The target was the Thoeris protein ThsB, a bacterial TIR-like domain-containing protein.

Target sequence: MAKRQFFYSFHYDNDVFRVQQIRNIGALEENKPVSANEWETVKKGGDAAIKRWIDDNMKYKSCLVVLIGSETASRPWVDYEIRKAWNDGKGVLGIYIHNLKCPRNGKCRQGANPFDNIYFTDGKTKLSSVVKTYNPNSFDAYNDIANNLENWIEAAISAR

Starting binder sequence: MKAQVSLFKGDDYIVFEVEVELSELRKLAEKVRKLAKEKNKTRFSVILQKGNYLYDVPGEVEEGFKIYKADVKTTDHEEYN

No binding was measured here; every structure and outcome was predicted by computation.

## Candidate 1

The starting binder, which served as the first template, received Q4->K, D12->L and A70->Q. It had no reliable position on the target, so the original residues had no assignable contacts. The predicted effect on binding was unfavorable. The candidate could not be placed either, leaving the decline unexplained.

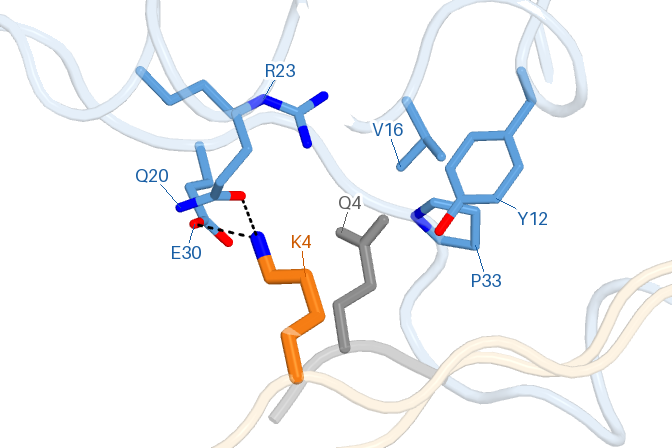
Q4->K with target Y12, Q20 and R23, showing the old side chain in gray, the new in orange and target residues in blue. Here and below, any dashes link polar atoms that lie close in one sampled model; only those that persist from model to model count as bonds in the text.

## Candidate 2

G10->K added a long, charged side chain to a loop of the still unplaced template. The complex was expected to form about as readily, and the change was not kept. Binder K10 made no lasting contact with the target, which may explain the indifference.

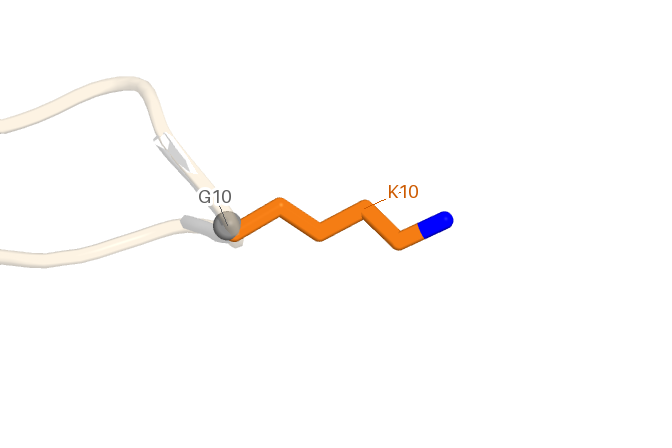
G10->K, with the old binder overlaid on the new pose and no target residue near enough to draw.

## Candidate 3

F8->H made a ring on the binder's first strand, with no known partners, more polar. This was probably a neutral change. The binding position remained uncertain, and the template stood.

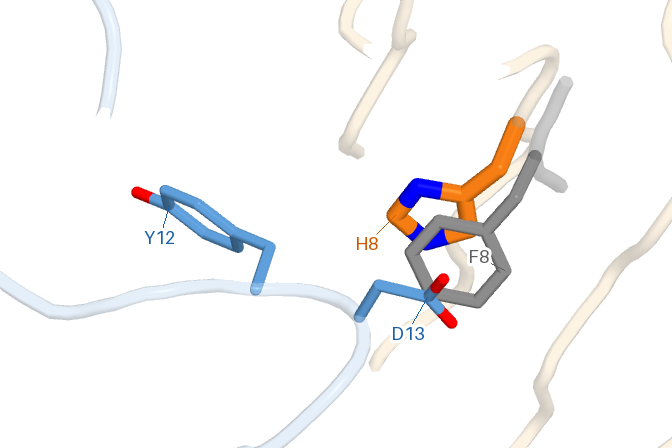
F8->H with target Y12 and D13.

## Candidate 4

D56->Y replaced an acid of undetermined contacts on the fourth strand. Modelled binding was far stronger, and this candidate became the template. The binder now had a defined position, with Y56 against target V16, F17, C102 and P103. An aromatic ring presumably suited this largely nonpolar patch better than a carboxylate, which is costly to bury.

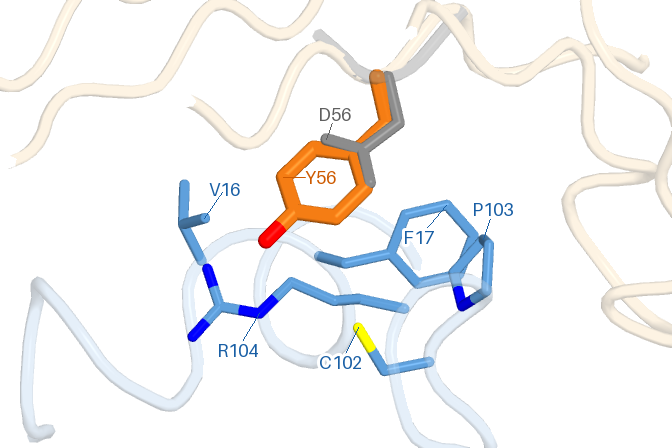
D56->Y with target V16, F17, C102 and P103.

## Candidate 5

Y13->L, V15->I and T74->D came together. On the binder's second strand, Y13 had rested on target Y12 and W39, while V15 met target Y12 and shared a backbone hydrogen bond with A36. Binder T74 had grazed target K101. The predicted effect was strongly unfavorable, and the template was retained. The candidate lost its defined position, perhaps through disturbed packing around target Y12, although no change was isolated.

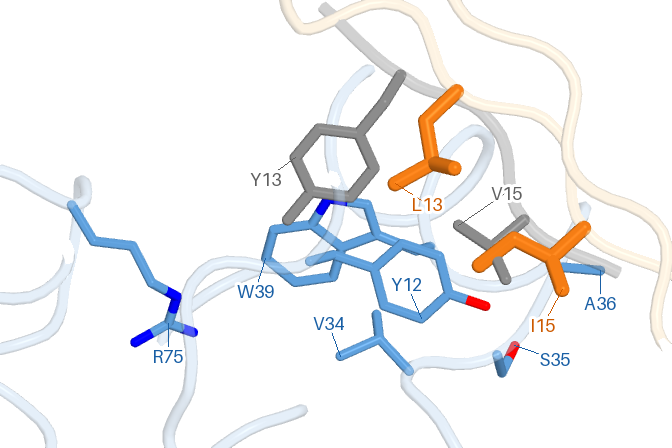
V15->I and Y13->L with target Y12, A36 and W39.

## Candidate 6

R43->Y removed a third-strand arginine that formed a salt bridge with target D13 while lying near the like-charged R104. The complex was expected to form much less readily, so R43 stayed. No dependable arrangement emerged, suggesting that the bridge was worth more than any relief from repulsion.

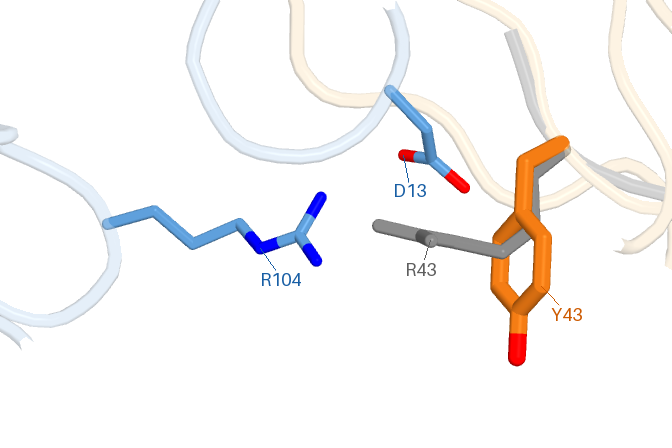
R43->Y overlaid on the template's pose, with target D13 and R104.

## Candidate 7

T42->V and Y56->F each removed a hydroxyl. Binder T42 had no regular target partner, whereas Y56 covered target V16, F17, C102 and P103. The candidate was predicted to be a far worse binder and was dropped. It could not be placed reliably, and the contacts did not reveal which hydroxyl mattered.

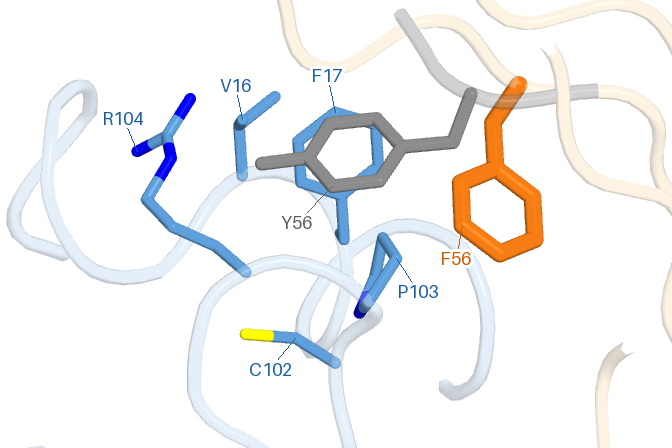
Y56->F with target V16, F17, C102 and P103.

## Candidate 8

This candidate combined F8->K, E62->K and T75->G. Binder F8 had lain against target D13, and E62 had no persistent contact. Binder T75 had packed against target F17 and K101 to P103, hydrogen-bonding to Q21 and the K101 backbone. Computed binding was weaker than in the template, which was kept. New salt bridges joined binder K8 to target D13 and binder D76 to target K101, but G75 only brushed the surface and Y56 lost target C102. The lost contacts may have outweighed the new charge pairs.

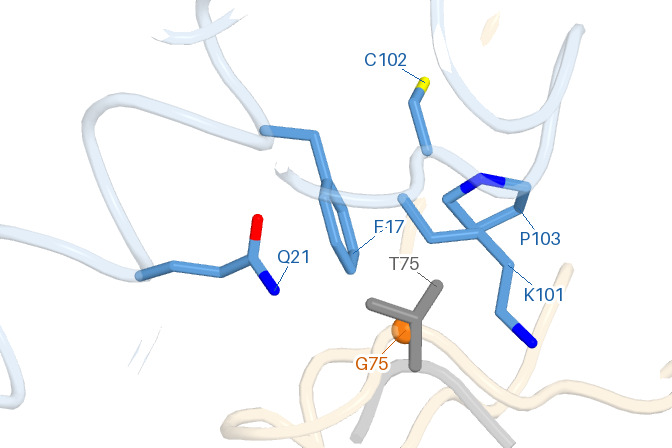
T75->G with target F17, Q21, K101 and P103.

## Candidate 9

E17->F, R43->K and L54->Y altered three strands. Binder E17 had no stable partner, R43 paired with target D13, and L54 sat against target F17 and Q20. The effect on predicted binding was strongly unfavorable, and none was kept. The binder's position became uncertain; lysine's shorter reach or crowding by tyrosine were possible causes.

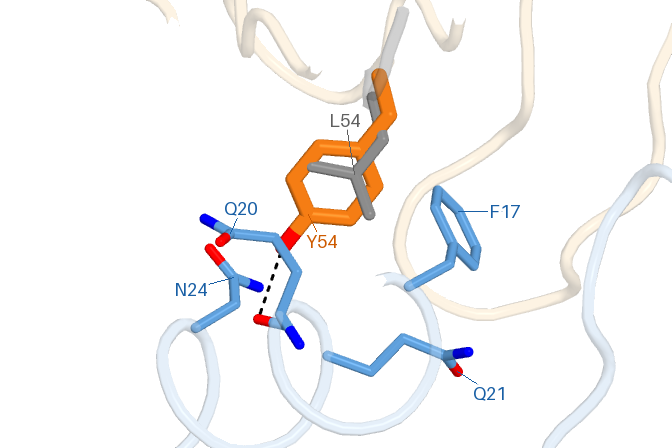
L54->Y with target F17, Q20, Q21 and N24.

## Candidate 10

D12->K reversed the charge of a binder residue salt-bridged to target K43. The complex was predicted to form far less readily, so D12 remained. The candidate found no settled position, plausibly because an attraction had become a repulsion between two lysines.

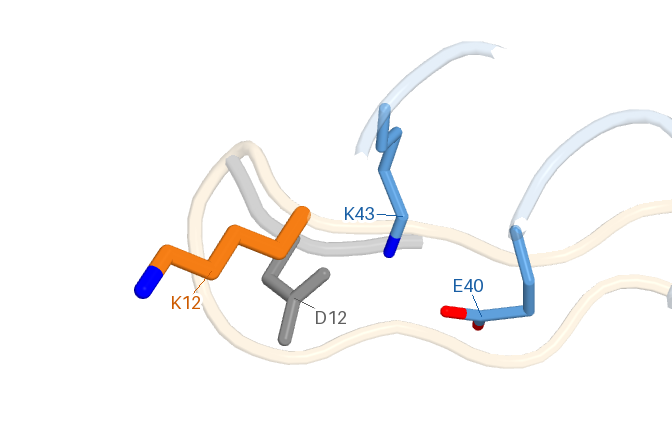
D12->K with target E40 and K43.

## Candidate 11

Q4->D, E17->W and H77->F were made together. Binder Q4 had hydrogen-bonded to target R23, E17 lacked a steady partner, and H77 leaned on target P103. The result was probably a much poorer binder by prediction, and it was set aside. Without a reliable model of the complex, the loss could not be traced to any one change.

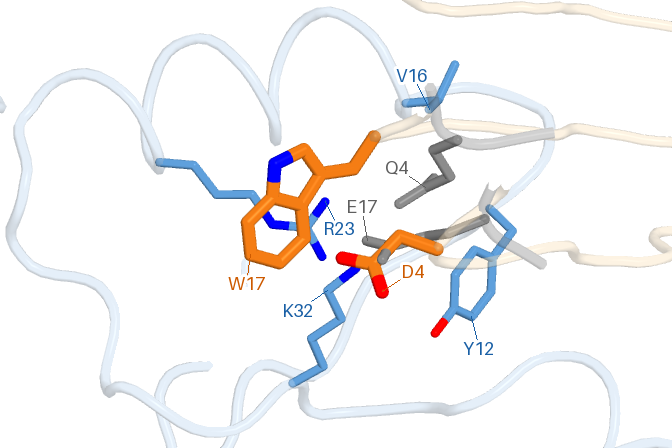
E17->W and Q4->D overlaid on the template's pose, with target Y12, V16, R23 and K32.

## Candidate 12

S45->N and T74->N lengthened two polar binder residues that had only skimmed target V16 and K101, respectively. Modelled binding was stronger, and both changes entered the template. Binder N45 hydrogen-bonded to the backbone of target Y12 and D13 and packed against V16. Binder N74 met target F17, K101 and P103 and bonded to the K101 backbone, while its neighbor T75 lost target F17 and Q21. The amides apparently reached backbone groups that the shorter side chains could not, though their contributions were not separated.

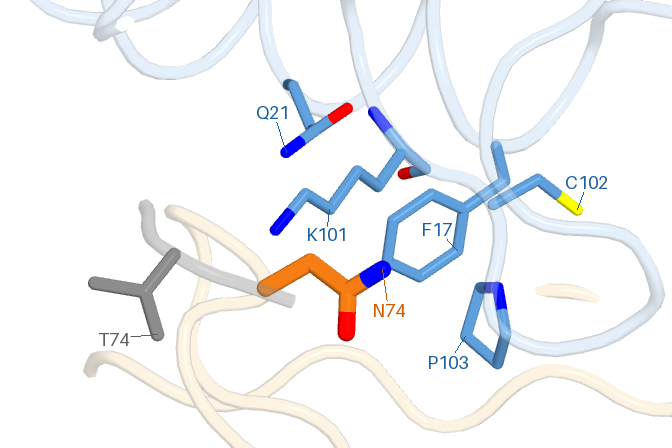
T74->N with target F17, K101 and P103.

## Candidate 13

V15->Y and P58->A replaced binder residues resting on target Y12 and R104, respectively. The predicted effect was markedly unfavorable, and the template stood. Binder A58 still met target R104, but Y15 only grazed target Y12, S35 and A36. Binder F16 lost target S35, and N45 lost its bond to the target D13 backbone. The large ring may have fitted poorly where valine had sat closely.

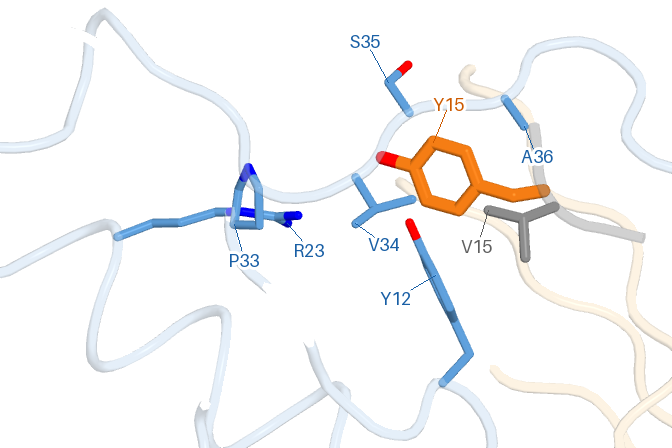
V15->Y with target Y12, S35 and A36.

## Candidate 14

F8->V, L54->V and T75->G made three residues smaller. Binder F8 had touched target Y12 and D13, L54 had touched target F17 and Q20, and T75 no longer had a steady partner. The complex was expected to form more readily, making this the template.

Binder V8 kept target D13, V54 kept both partners, and G75 made only glancing contacts. Binder S6 now packed against target Y12 and bonded to its backbone, N45 traded its backbone bonds for one to the target D13 side chain, and Y13 lost its packing on target W39. Less bulk may have let the sheet settle differently. T75->G had also appeared in candidate 8, where the threonine had more contacts to lose.

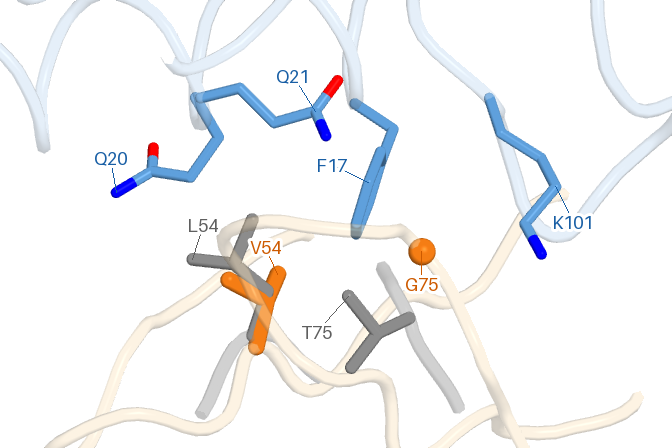
L54->V and T75->G with target F17, Q20, Q21 and K101.

## Candidate 15

V15->T and E17->L altered the second strand. Binder V15 had met target Y12, and E17 now lay on target P33, near the like-charged E30. The pair was predicted to be about neutral and was not adopted. Both new residues preserved the packing, although binder S6 no longer packed against target Y12. Threonine's valine-like shape probably helped, and removing the repulsion may have offset a small loss.

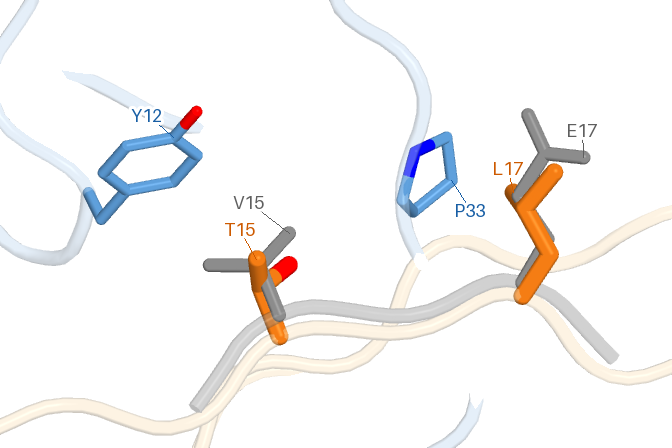
V15->T and E17->L with target Y12 and P33.

## Candidate 16

N45->S and Y56->D restored two starting residues. Binder N45 had bonded to target D13 and touched V16, while Y56 covered target V16, F17 and P103. Computed binding was far weaker, and the template was retained. Binder S45 merely brushed target V16 and R104, and S6 lost its bond to target Y12. Binder D56 kept target F17 and P103 and gained a salt bridge with R104, but lost V16. The bridge seemingly could not replace the lost nonpolar cover and hydrogen bonds.

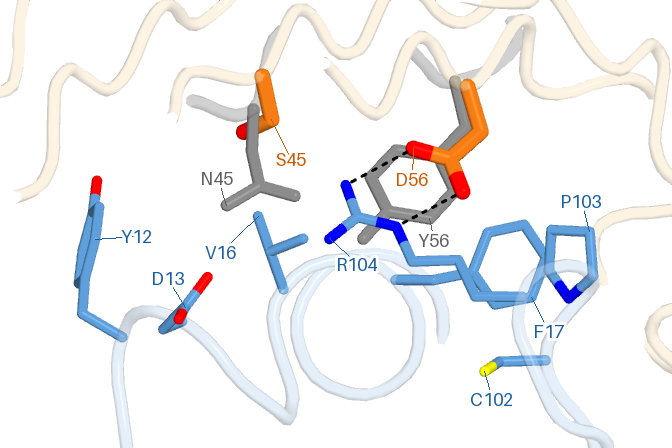
Y56->D and N45->S with target D13, V16, F17, P103 and R104.

## The resulting design

Candidate 14 was the best overall and was predicted to bind far better than the start. It carried F8->V, S45->N, L54->V, D56->Y, T74->N and T75->G.

Final binder sequence: MKAQVSLVKGDDYIVFEVEVELSELRKLAEKVRKLAKEKNKTRFNVILQKGNYVYYVPGEVEEGFKIYKADVKNGDHEEYN

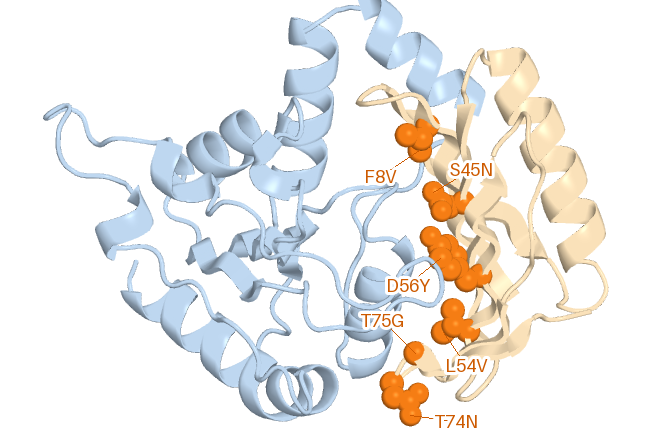
The final complex, with the target pale blue, the binder pale orange and side chains differing from the start as orange spheres.

Above all, the predictions favored tyrosine at binder position 56, over target V16, F17 and P103; this was the only gain isolated to one change. Around it they favored aliphatic residues at binder positions 47 and 54, against target F17 and Q20, and asparagine at 45, reaching target D13. Binder N74 arrived with N45 but was not among the final contacts. Two charge pairs appeared worth preserving, binder R43 with target D13 and binder D12 with target K43, as did binder Y13 and a compact, branched residue at 15 beside target Y12.

The predictions disfavored lysine at binder position 12 and tyrosine at 43. Less certainly, because other changes accompanied them, they also disfavored tyrosine at 15 or 54 and aspartate or even phenylalanine at 56.